# Minibinder interface with a Peptidase S74 domain-containing protein

The target is a Peptidase S74 domain-containing protein from Pseudomonadota.

Target sequence: MGWKAVRDHYRIGHIVQVVPEKGICIGSPYVHDIIVISLDRGEITRVWQDDGRGELGRYVREMREDPFKLAELVAAEDVFERSIPVFTYEGGLIIEKQCEELGWPNVTHDGAMQFDNSFSPDAGIVRIWAIDNARAGISWMTDHIAEEEAKLAEFRARLAQREADLRLLMEALPE

Starting binder sequence: MDRRIEEIKDFLEYLGHEPDIEEIERLLAEYGYDPEKGRFIYPQDKSPQEVSSKVVSIILENN

Structure prediction before any mutation:
């Protein structure tokens, strides 16, 4: 896969990252998907604002001028000059990735954005973050469940009142 | 300013919209984002960048 080949060929100054379910995304670290290119077809699937202006407009124009070149770059196997281990977590799993340069806003070899609150060259620190995140999730979910149970109890009381109202009306009927 | 909020603001300005920082903060908070800590306080089904893009989309729809 050739996210780096795409970045280099078009001289992209914006962040290029890979979101597996979306594709190659061009934008900023957090507003990532201004331009999206599919991994399977190497085609532009999204352009958030296509007014032809600025560097974003230039990338789109150059890609559209030669769509076979774009597809070739996406299908290329990227070549990296460095392979530095970096860790992150996904739920309860500590994951090792490789990168050319550590730290935000650099991406890993597989195109993952190195957010500085979830990526570190120290797996021990990442494990602490993963544990803290899991604890916060448990606490929040416990409180959220209690809130939803209170709302459900309120609806059950309202239903019971409607049932009582109907019983009273039906009891007033002959027979 | 928090990096995520600043990026959302800058992109809205690029699109020609006047950003409302309080609106951005409220929408991010619905996904559990804490700008003082710079992180989410509970796990998300969506990635950090996907949440930010969703907030932009909601603001543009509400225009």
């Amino acid at each position: 896969m050739g996210w780096k080949a795409v970045r280099d060929h078009y001289r992209i100054g914006h962040i290029v990252q890979v979101v597996p379910e979306k594709g190659i995304c061009i934008g900023s670290p957090y507003v990532h998907d201004i331009i999206v290119i599919s991994l399977d077809r190497g085609e532009i699937t999204r352009v958030w604002q296509d007014d032809g202006r600025g560097e974003l407009g230039r990338y789109v124009r150059e890609m559209r001028e030669d769509p076979f070149k774009l597809a070739e770059l996406v299908a290329a196997e990227d070549v990296f000059e460095r392979s530095i281990p970096v860790f992150t977590y996904e739920g309860g799993l500590i994951i090792e990735k490789q990168c050319e340069e550590l730290g935000w806003p650099n991406v890993t070899h597989d195109g993952a954005m190195q957010f500085d609150n979830s990526f570190s060259p120290d797996a021990g620190i990442v494990r602490i973050w993963a544990i803290d995140n899991a604890r916060a999730g448990i606490s929040w979910m416990t409180d959220h469940i209690a809130e939803e149970e209170a709302k459900l109890a309120e609806f059950r009381a309202r239903l019971a009142q409607r049932e009582a109202d109907l019983r009273l009306l039906m009891e007033a009927l002959p027979e | 300013m928090d990096r995520r909020i600043e990026e959302i603001k800058d992109f809205l300005e690029y699109l020609g919209h006047e950003p409302d920082i309080e609106e951005i903060e409220r929408l991010l908070a619905e996904y559990g984002y804490d700008p003082e800590k710079g992180r989410f306080i509970y796990p998300q089904d969506k990635s950090p960048q996907e949440v930010s893009s969703k907030v932009v989309s909601i603001i543009l729809e509400n225009n």

All structures and binding effects here are predicted from modelled interfaces, not measured.

## Helix 1 and the target's Tyr30 loop

The first design changes the binder with Arg4→Gln, Glu7→Lys and Ser53→Gly. Our calculations indicate that this strongly disfavors complex formation relative to the starting binder, which remains the reference. No reliable pose emerges. In the reference, Glu7 hydrogen-bonds to target Ser28 and the backbone of Tyr30 and Val31, Arg4 rests against target Tyr30, and Ser53 hydrogen-bonds to target His32 and Asp33. Lysine's charged tip cannot accept hydrogen bonds and glycine has no hydroxyl, so both polar anchors may fail together.

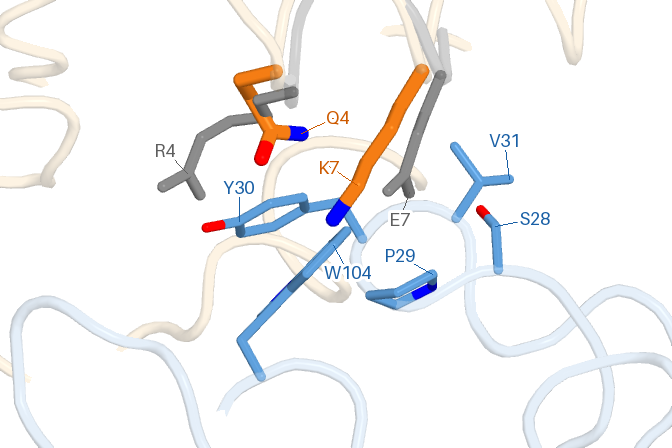
Glu7→Lys and Arg4→Gln are laid onto the reference pose, with old side chains gray, new ones orange, and target Ser28, Pro29, Tyr30, Val31 and Trp104 blue. The close-ups each come from a single predicted structure, whose polar contacts are dashed; the text counts only contacts that most of the models share.

With Glu7→Pro, Glu50→Tyr and Leu60→Phe, the predicted interface is likely far worse than that of the reference. The binder cannot be placed with confidence. Proline removes the carboxylate at position 7 and may distort helix 1, though the bulkier residue at position 60, where leucine lies against target Trp48, could also contribute.

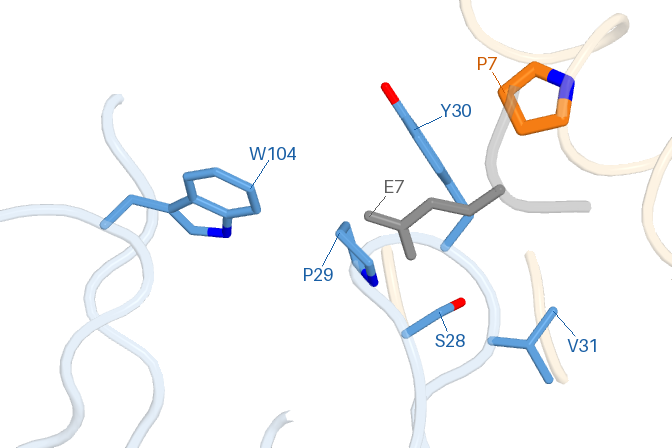
Glu7→Pro is shown beside target Ser28, Pro29, Tyr30 and Val31.

The expected effect of Glu7→Arg, Leu15→Met and Tyr42→Phe is that binding gets much weaker. The pose is too uncertain to read. In the reference, Leu15 touches target Gln49 and Tyr42 meets target Trp140. Both replacements are fairly conservative, which makes the charge reversal at position 7 the likeliest cause.

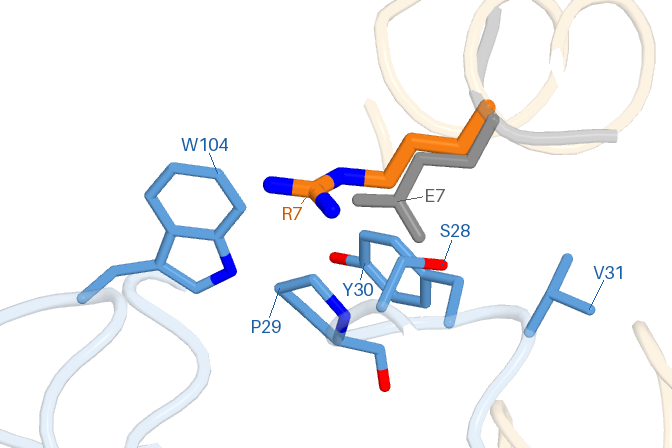
Glu7→Arg is laid onto the reference pose near target Ser28, Tyr30 and Val31.

## Around the target's Trp48

Next come Phe11→Met, Pro43→Gln and Glu50→Lys, which our calculations indicate strongly disfavor the complex. There is no dependable pose. The reference's Phe11, in helix 1, fits against target Val31, Ile34 and Trp48, whereas Pro43 meets only target Gly137 and Glu50 is peripheral. A flexible methionine may fill that hydrophobic patch less well than a ring.

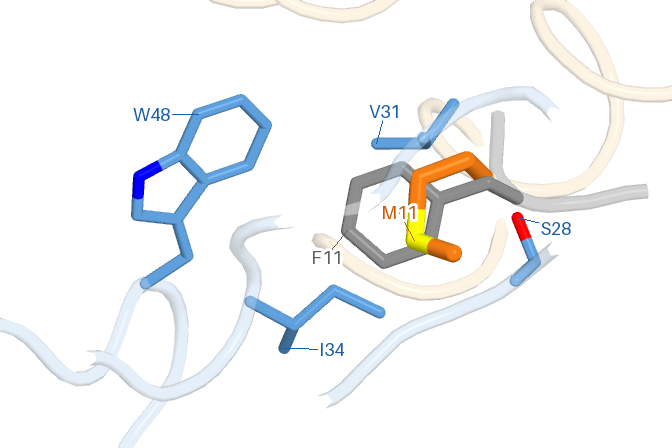
Phe11→Met is shown with target Ser28, Val31, Ile34 and Trp48.

For Arg3→Ala, Ser53→Asp and Val56→Leu, the modelled interface is likely much poorer than the reference's. The new contacts are unresolved, but alanine cannot keep Arg3's salt bridge to target Asp116. In helix 3, Asp53 would put a negative charge beside target Asp33, and leucine alters a side chain that lies on target Trp48. Any of these could matter.

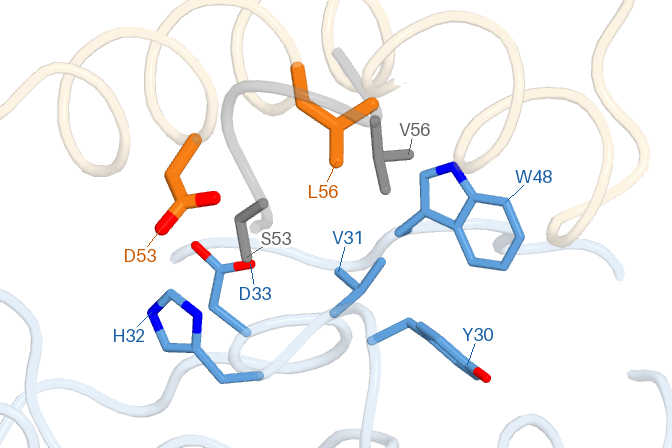
Ser53→Asp and Val56→Leu appear with target His32, Asp33 and Trp48.

Combining Glu7→Lys, Tyr42→Leu and Ser57→Thr is predicted to make binding far weaker. Again the binder finds no convincing placement. Ser57 only grazes target Arg46 and Trp48, so the more plausible causes are the loss of Glu7's hydrogen bonds and of the aromatic ring against target Trp140.

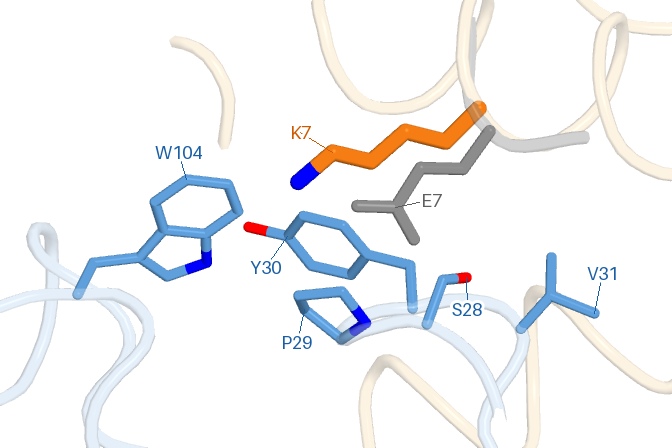
Glu7→Lys is overlaid on the reference pose by target Ser28, Tyr30 and Val31.

Our calculations indicate that Arg3→Lys, Glu50→Lys and Leu60→Ala strongly disfavor complex formation. Lys3 settles against target Tyr30, giving up arginine's contact with target Trp104 and its salt bridge to Asp116. Ala60 no longer reaches target Trp48. Elsewhere, Glu7 loses its bond to the target's Val31 backbone, and Tyr14 leaves target Leu56. Positive charge alone seems insufficient at position 3, perhaps because arginine's flat end group suits both a ring and a carboxylate.

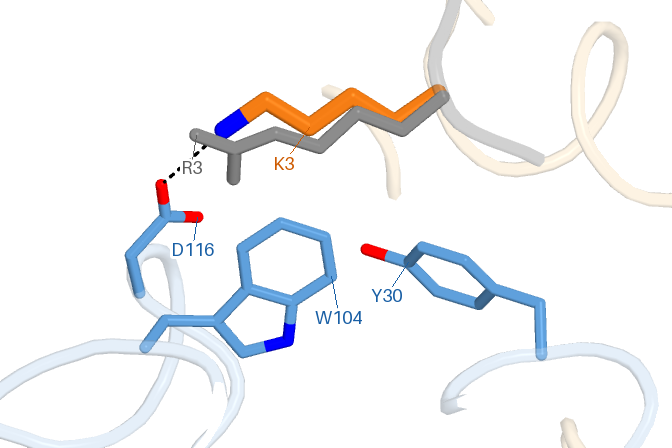
Arg3→Lys is shown with target Tyr30, Trp104 and Asp116.

## Helix 3 and the target's His32

With Arg4→Lys, Ile8→Met and Gln49→Lys, the computed interface is likely far worse than that of the reference. No trustworthy pose results. In the reference, binder Gln49 sits among target Tyr30, His32 and Phe115, hydrogen-bonding to Gln17 and, through its own backbone, to His32. A charged lysine may fit this niche less well than a neutral amide.

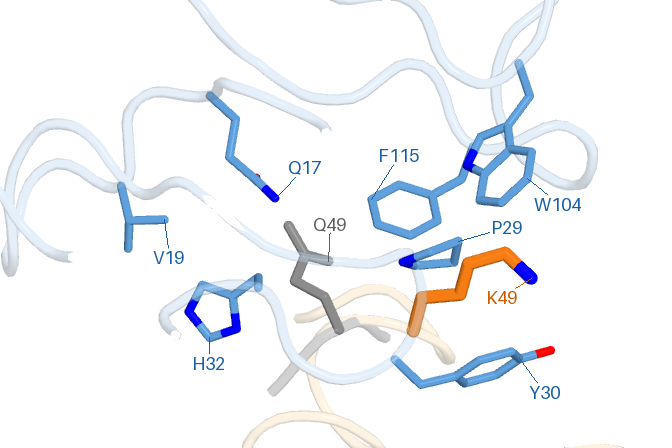
Binder Gln49→Lys appears among target Gln17, Tyr30, His32 and Phe115.

The predicted effect of Glu7→Val, Gly38→Asp and Gln49→Leu is much weaker binding. The model cannot settle on a placement. Two hydrogen-bonding side chains become nonpolar at once, and replacing Gly38 may strain the binder loop whose backbone bonds to target Asn117.

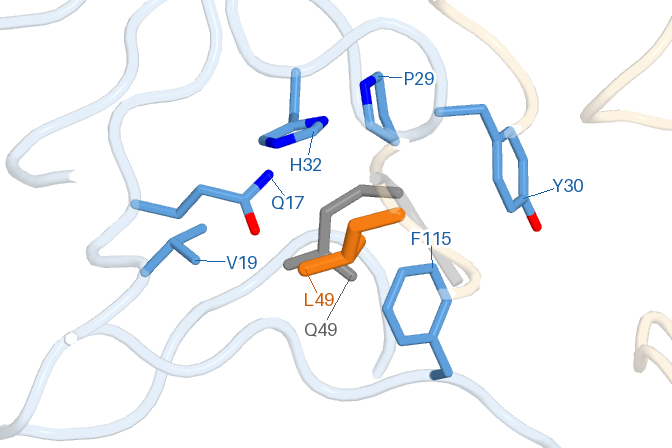
Binder Gln49→Leu appears among target Gln17, Tyr30, His32 and Phe115.

## Along the face of helix 1

Our calculations indicate that Glu7→Ser, Tyr14→Phe and Leu60→Lys disfavor the complex. Ser7 touches target Tyr30 but makes none of glutamate's hydrogen bonds. Phe14 stays on target Leu56 and adds contact with target Gln49 and a backbone bond to Arg53, while Lys60 still lies along target Trp48. These apparently do not offset the losses, which extend to helix 3: binder Gln49 and Ser52 leave target Tyr30, and Ser53 loses its bond to target His32.

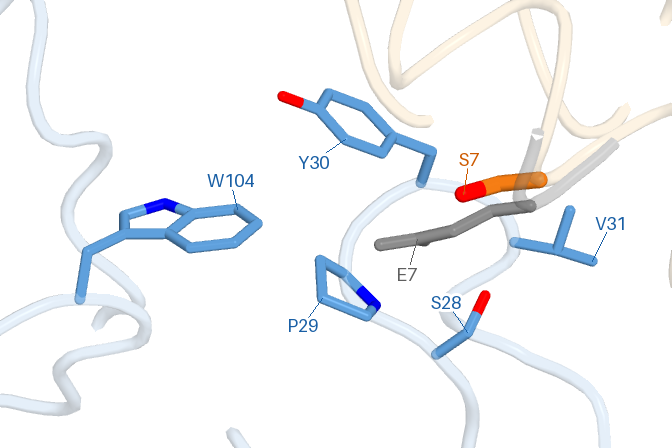
Glu7→Ser is shown beside target Ser28, Pro29, Tyr30 and Val31.

For Glu7→Met, Leu15→Val and Ser57→Glu, the predicted interface is likely far worse than the reference's. Met7 covers target Pro29 and Tyr30 without hydrogen bonds, and the same helix 3 contacts disappear as in the previous design. Val15 still meets target Gln49, and Glu57 gains a salt bridge to target Arg46 and contact with Trp48. A new charge pair seems a poor trade for the polar anchor.

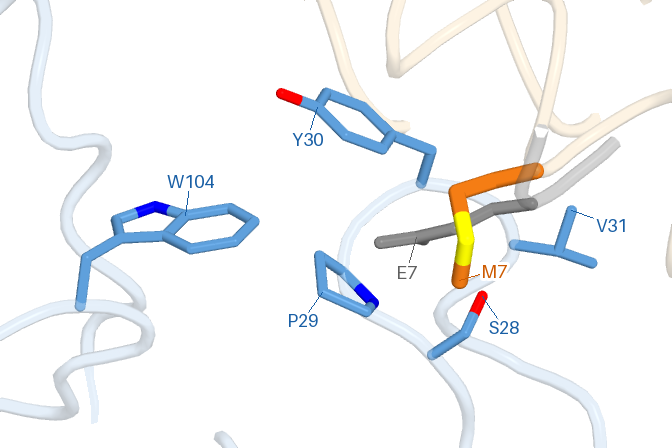
Glu7→Met is shown beside target Ser28, Pro29, Tyr30 and Val31.

Glu7→Met, Phe11→Val and Val56→Met together are expected to weaken binding greatly. The pose is unreliable. Besides lacking the carboxylate, this design shrinks the side chain facing target Val31, Ile34 and Trp48, which may leave that patch underfilled.

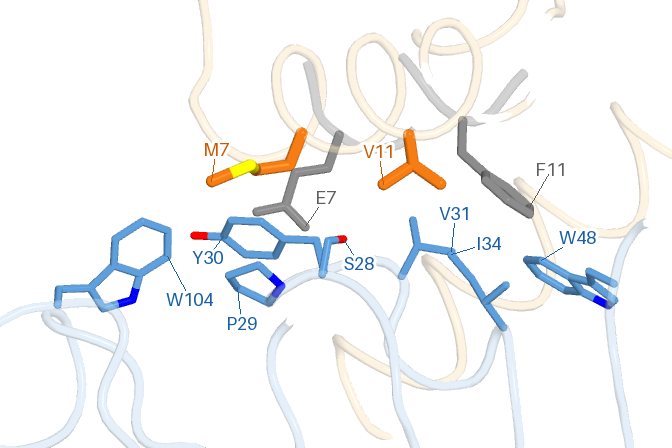
Glu7→Met and Phe11→Val appear with target Tyr30, Val31, Ile34 and Trp48.

Our calculations indicate that Glu7→Asp, Pro43→Asn and Val56→Ile favor complex formation, and this design becomes the reference. Asp7 keeps the hydrogen bonds to target Ser28 and the Tyr30 backbone, though not to Val31. Ile56 retains target Trp48 and also reaches Val31. Asn43 has no stable partner, but nearby binder Lys37, Arg39 and Ile41 gain contacts with target Asn117, Asn133 and Ala136, respectively. Some helix 3 packing on target Tyr30 and Phe115 is lost. A preserved carboxylate with added packing elsewhere may explain the gain, but no single change is isolated.

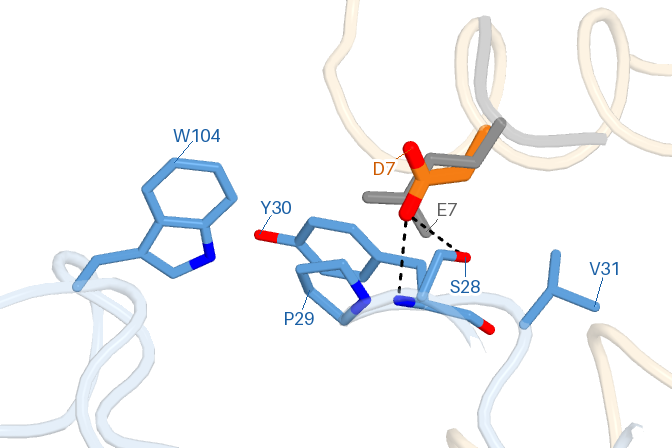
Glu7→Asp is shown beside target Ser28, Pro29, Tyr30 and Val31.

With Arg3→Tyr, Gly38→Ile and Ser53→Ile, the modelled interface is likely far worse than that of the new reference. No credible pose is found. Tyrosine cannot form the salt bridge to target Asp116, Ile53 lacks the hydroxyl that bonds to target Asp33, and a branched residue at 38 may disturb the binder loop near target Asn117.

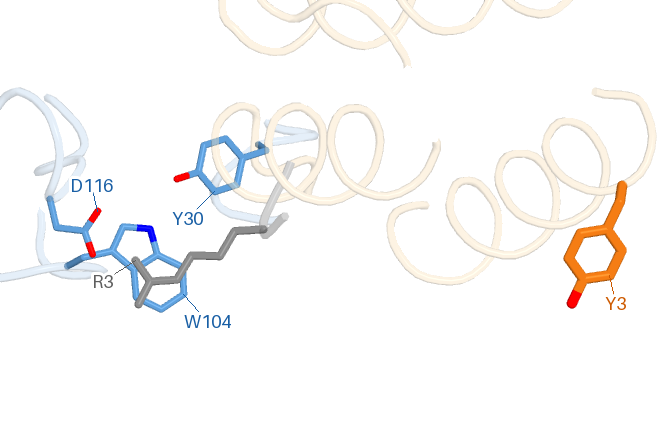
Arg3→Tyr is laid onto the reference pose near target Tyr30, Trp104 and Asp116.

The expected effect of Phe11→Ile, Arg39→Met and Ser57→Thr is weaker binding. Ile11 keeps target Val31 and Ile34 and adds Ser28, but no longer reaches Trp48. Met39 preserves contact with target Asn133, Thr57 remains marginal, and binder Gln49 regains target Phe115. The missing aromatic contact with target Trp48 is the most plausible cost.

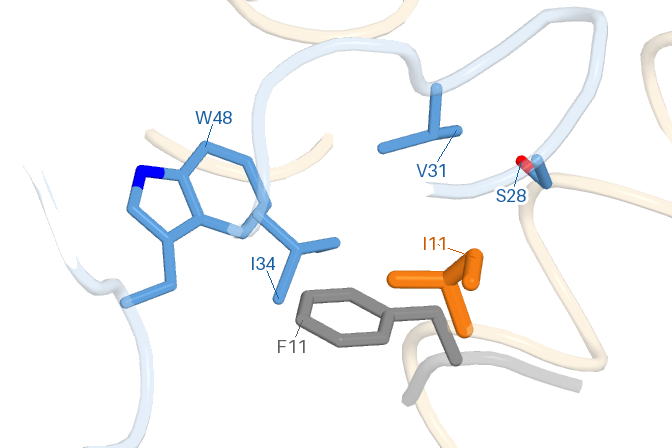
Phe11→Ile is shown with target Ser28, Val31, Ile34 and Trp48.

## Where helices 1 and 3 meet the target's Tyr30

Arg4→Met, Glu6→Lys and Ser52→Ala favor the complex in our calculations, and all three carry forward into the reference. Met4 lies against target Tyr30 as arginine did, while position 6 has no lasting contact before or after. Ala52 trades serine's hydrogen bond to the Tyr30 backbone for packing on that residue. Binder Pro48 now meets target Tyr30 and Phe115, and binder Gln49 regains Phe115. A more nonpolar setting for these rings may outweigh what is lost: the loop contacts of Lys37 and Arg39, and Ser53's packing on target Trp48.

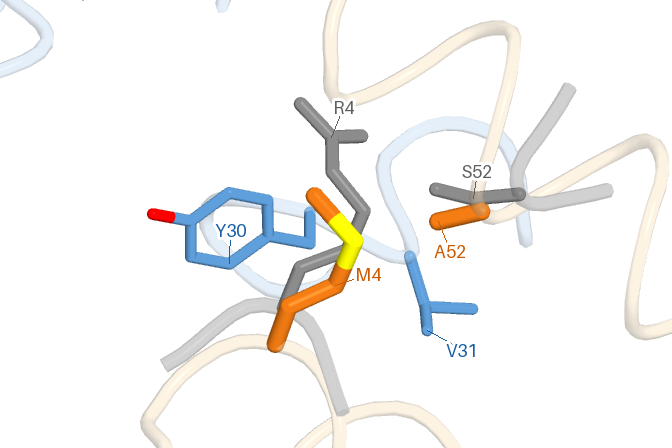
Ser52→Ala and Arg4→Met appear with target Tyr30 and Val31.

For Met4→Asp, Asp7→Thr and Asn43→Arg, the computed interface is likely much worse than the reference's. The pose shifts. Asp4 takes over the hydrogen bond to target Ser28, Thr7 merely touches target Gly27, Ser28 and Val31, and Arg43 drops the contact that Asn43 makes with target Asn133 in the reference. Helix 1 gains some contacts, but Arg3 loses its salt bridge, Phe11 leaves target Val31 and Tyr42 leaves target Trp140. Moving the carboxylate one helical turn may pull the binder out of register.

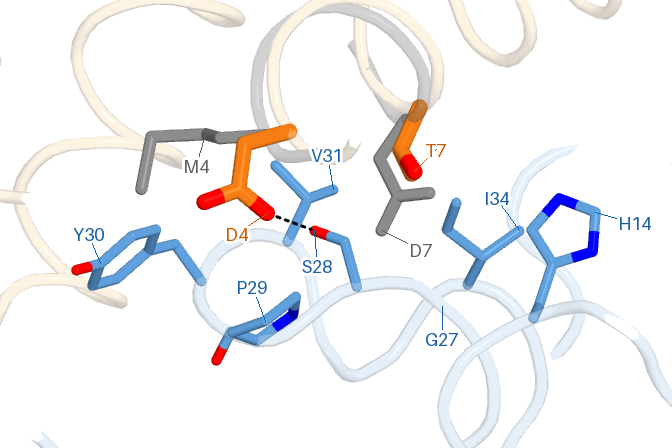
Asp7→Thr and Met4→Asp appear near target Gly27, Ser28, Tyr30 and Val31, with the old binder laid onto the new pose.

Tyr14→Ile, Ala52→Tyr and Ile56→Val are predicted to make binding far weaker. Tyr52 contacts target Tyr30, Val31 and His32 and hydrogen-bonds to Asp33. However, Ile14 loses tyrosine's packing on target Leu56 and its backbone bond to target Arg53. Binder Val56 only brushes target Trp48, and Leu15 leaves target Gln49. The large residue at 52 may prop the interface open, or the two smaller side chains may simply cover too little.

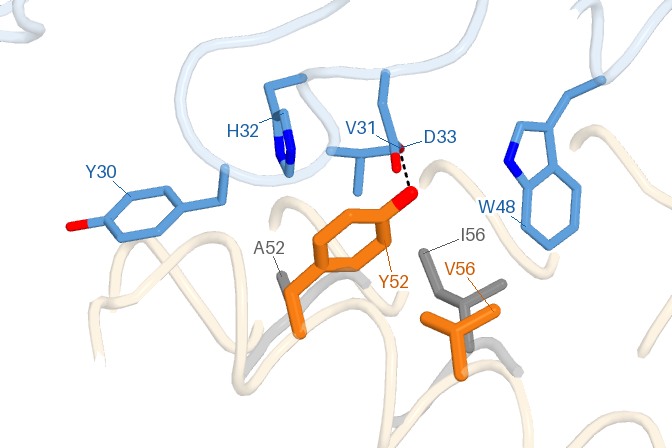
Ala52→Tyr and Ile56→Val appear with target Tyr30, Val31, His32, Asp33 and Trp48.

## The whole interface

The best design overall carries Arg4→Met, Glu6→Lys, Glu7→Asp, Pro43→Asn, Ser52→Ala and Val56→Ile. Its interface is confidently modelled, and it is predicted to bind better than the starting binder.

Final binder sequence: MDRMIKDIKDFLEYLGHEPDIEEIERLLAEYGYDPEKGRFIYNQDKSPQEVASKVISIILENN

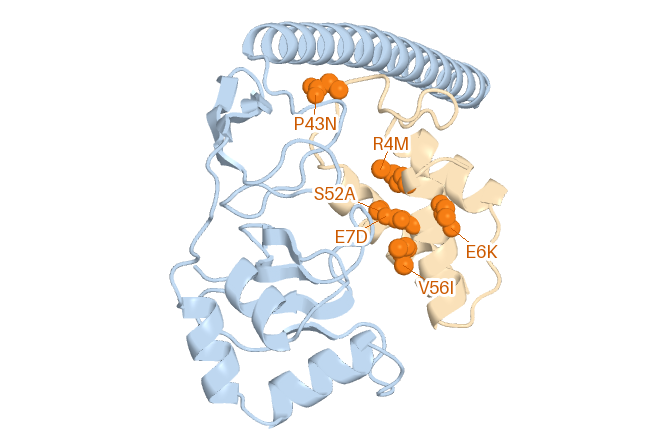
The final complex has the target in pale blue and the binder in pale orange, with side chains that differ from the start as orange spheres.

Because the changes always come in groups, preferences at single positions are inferences. The predictions favor a carboxylate at binder position 7, aspartate in the best design, to accept hydrogen bonds from target Ser28 and the Tyr30 backbone. Every design with a non-acidic residue there fares worse. They also favor keeping the binder's other polar anchors: Arg3 for target Asp116 and Trp104, Gln49 for target Gln17 and His32, and Ser53 for target Asp33.

For packing, the predictions favor binder Phe11 and Ile56 over target Val31 and Trp48, with Met4, Pro48 and a small Ala52 around target Tyr30. Aromatic residues at binder positions 14 and 42 appear to suit target Leu56 and Trp140. They argue against moving the carboxylate along helix 1, removing the ring at 11, replacing Gly38, or giving up these central contacts for a salt bridge at the rim.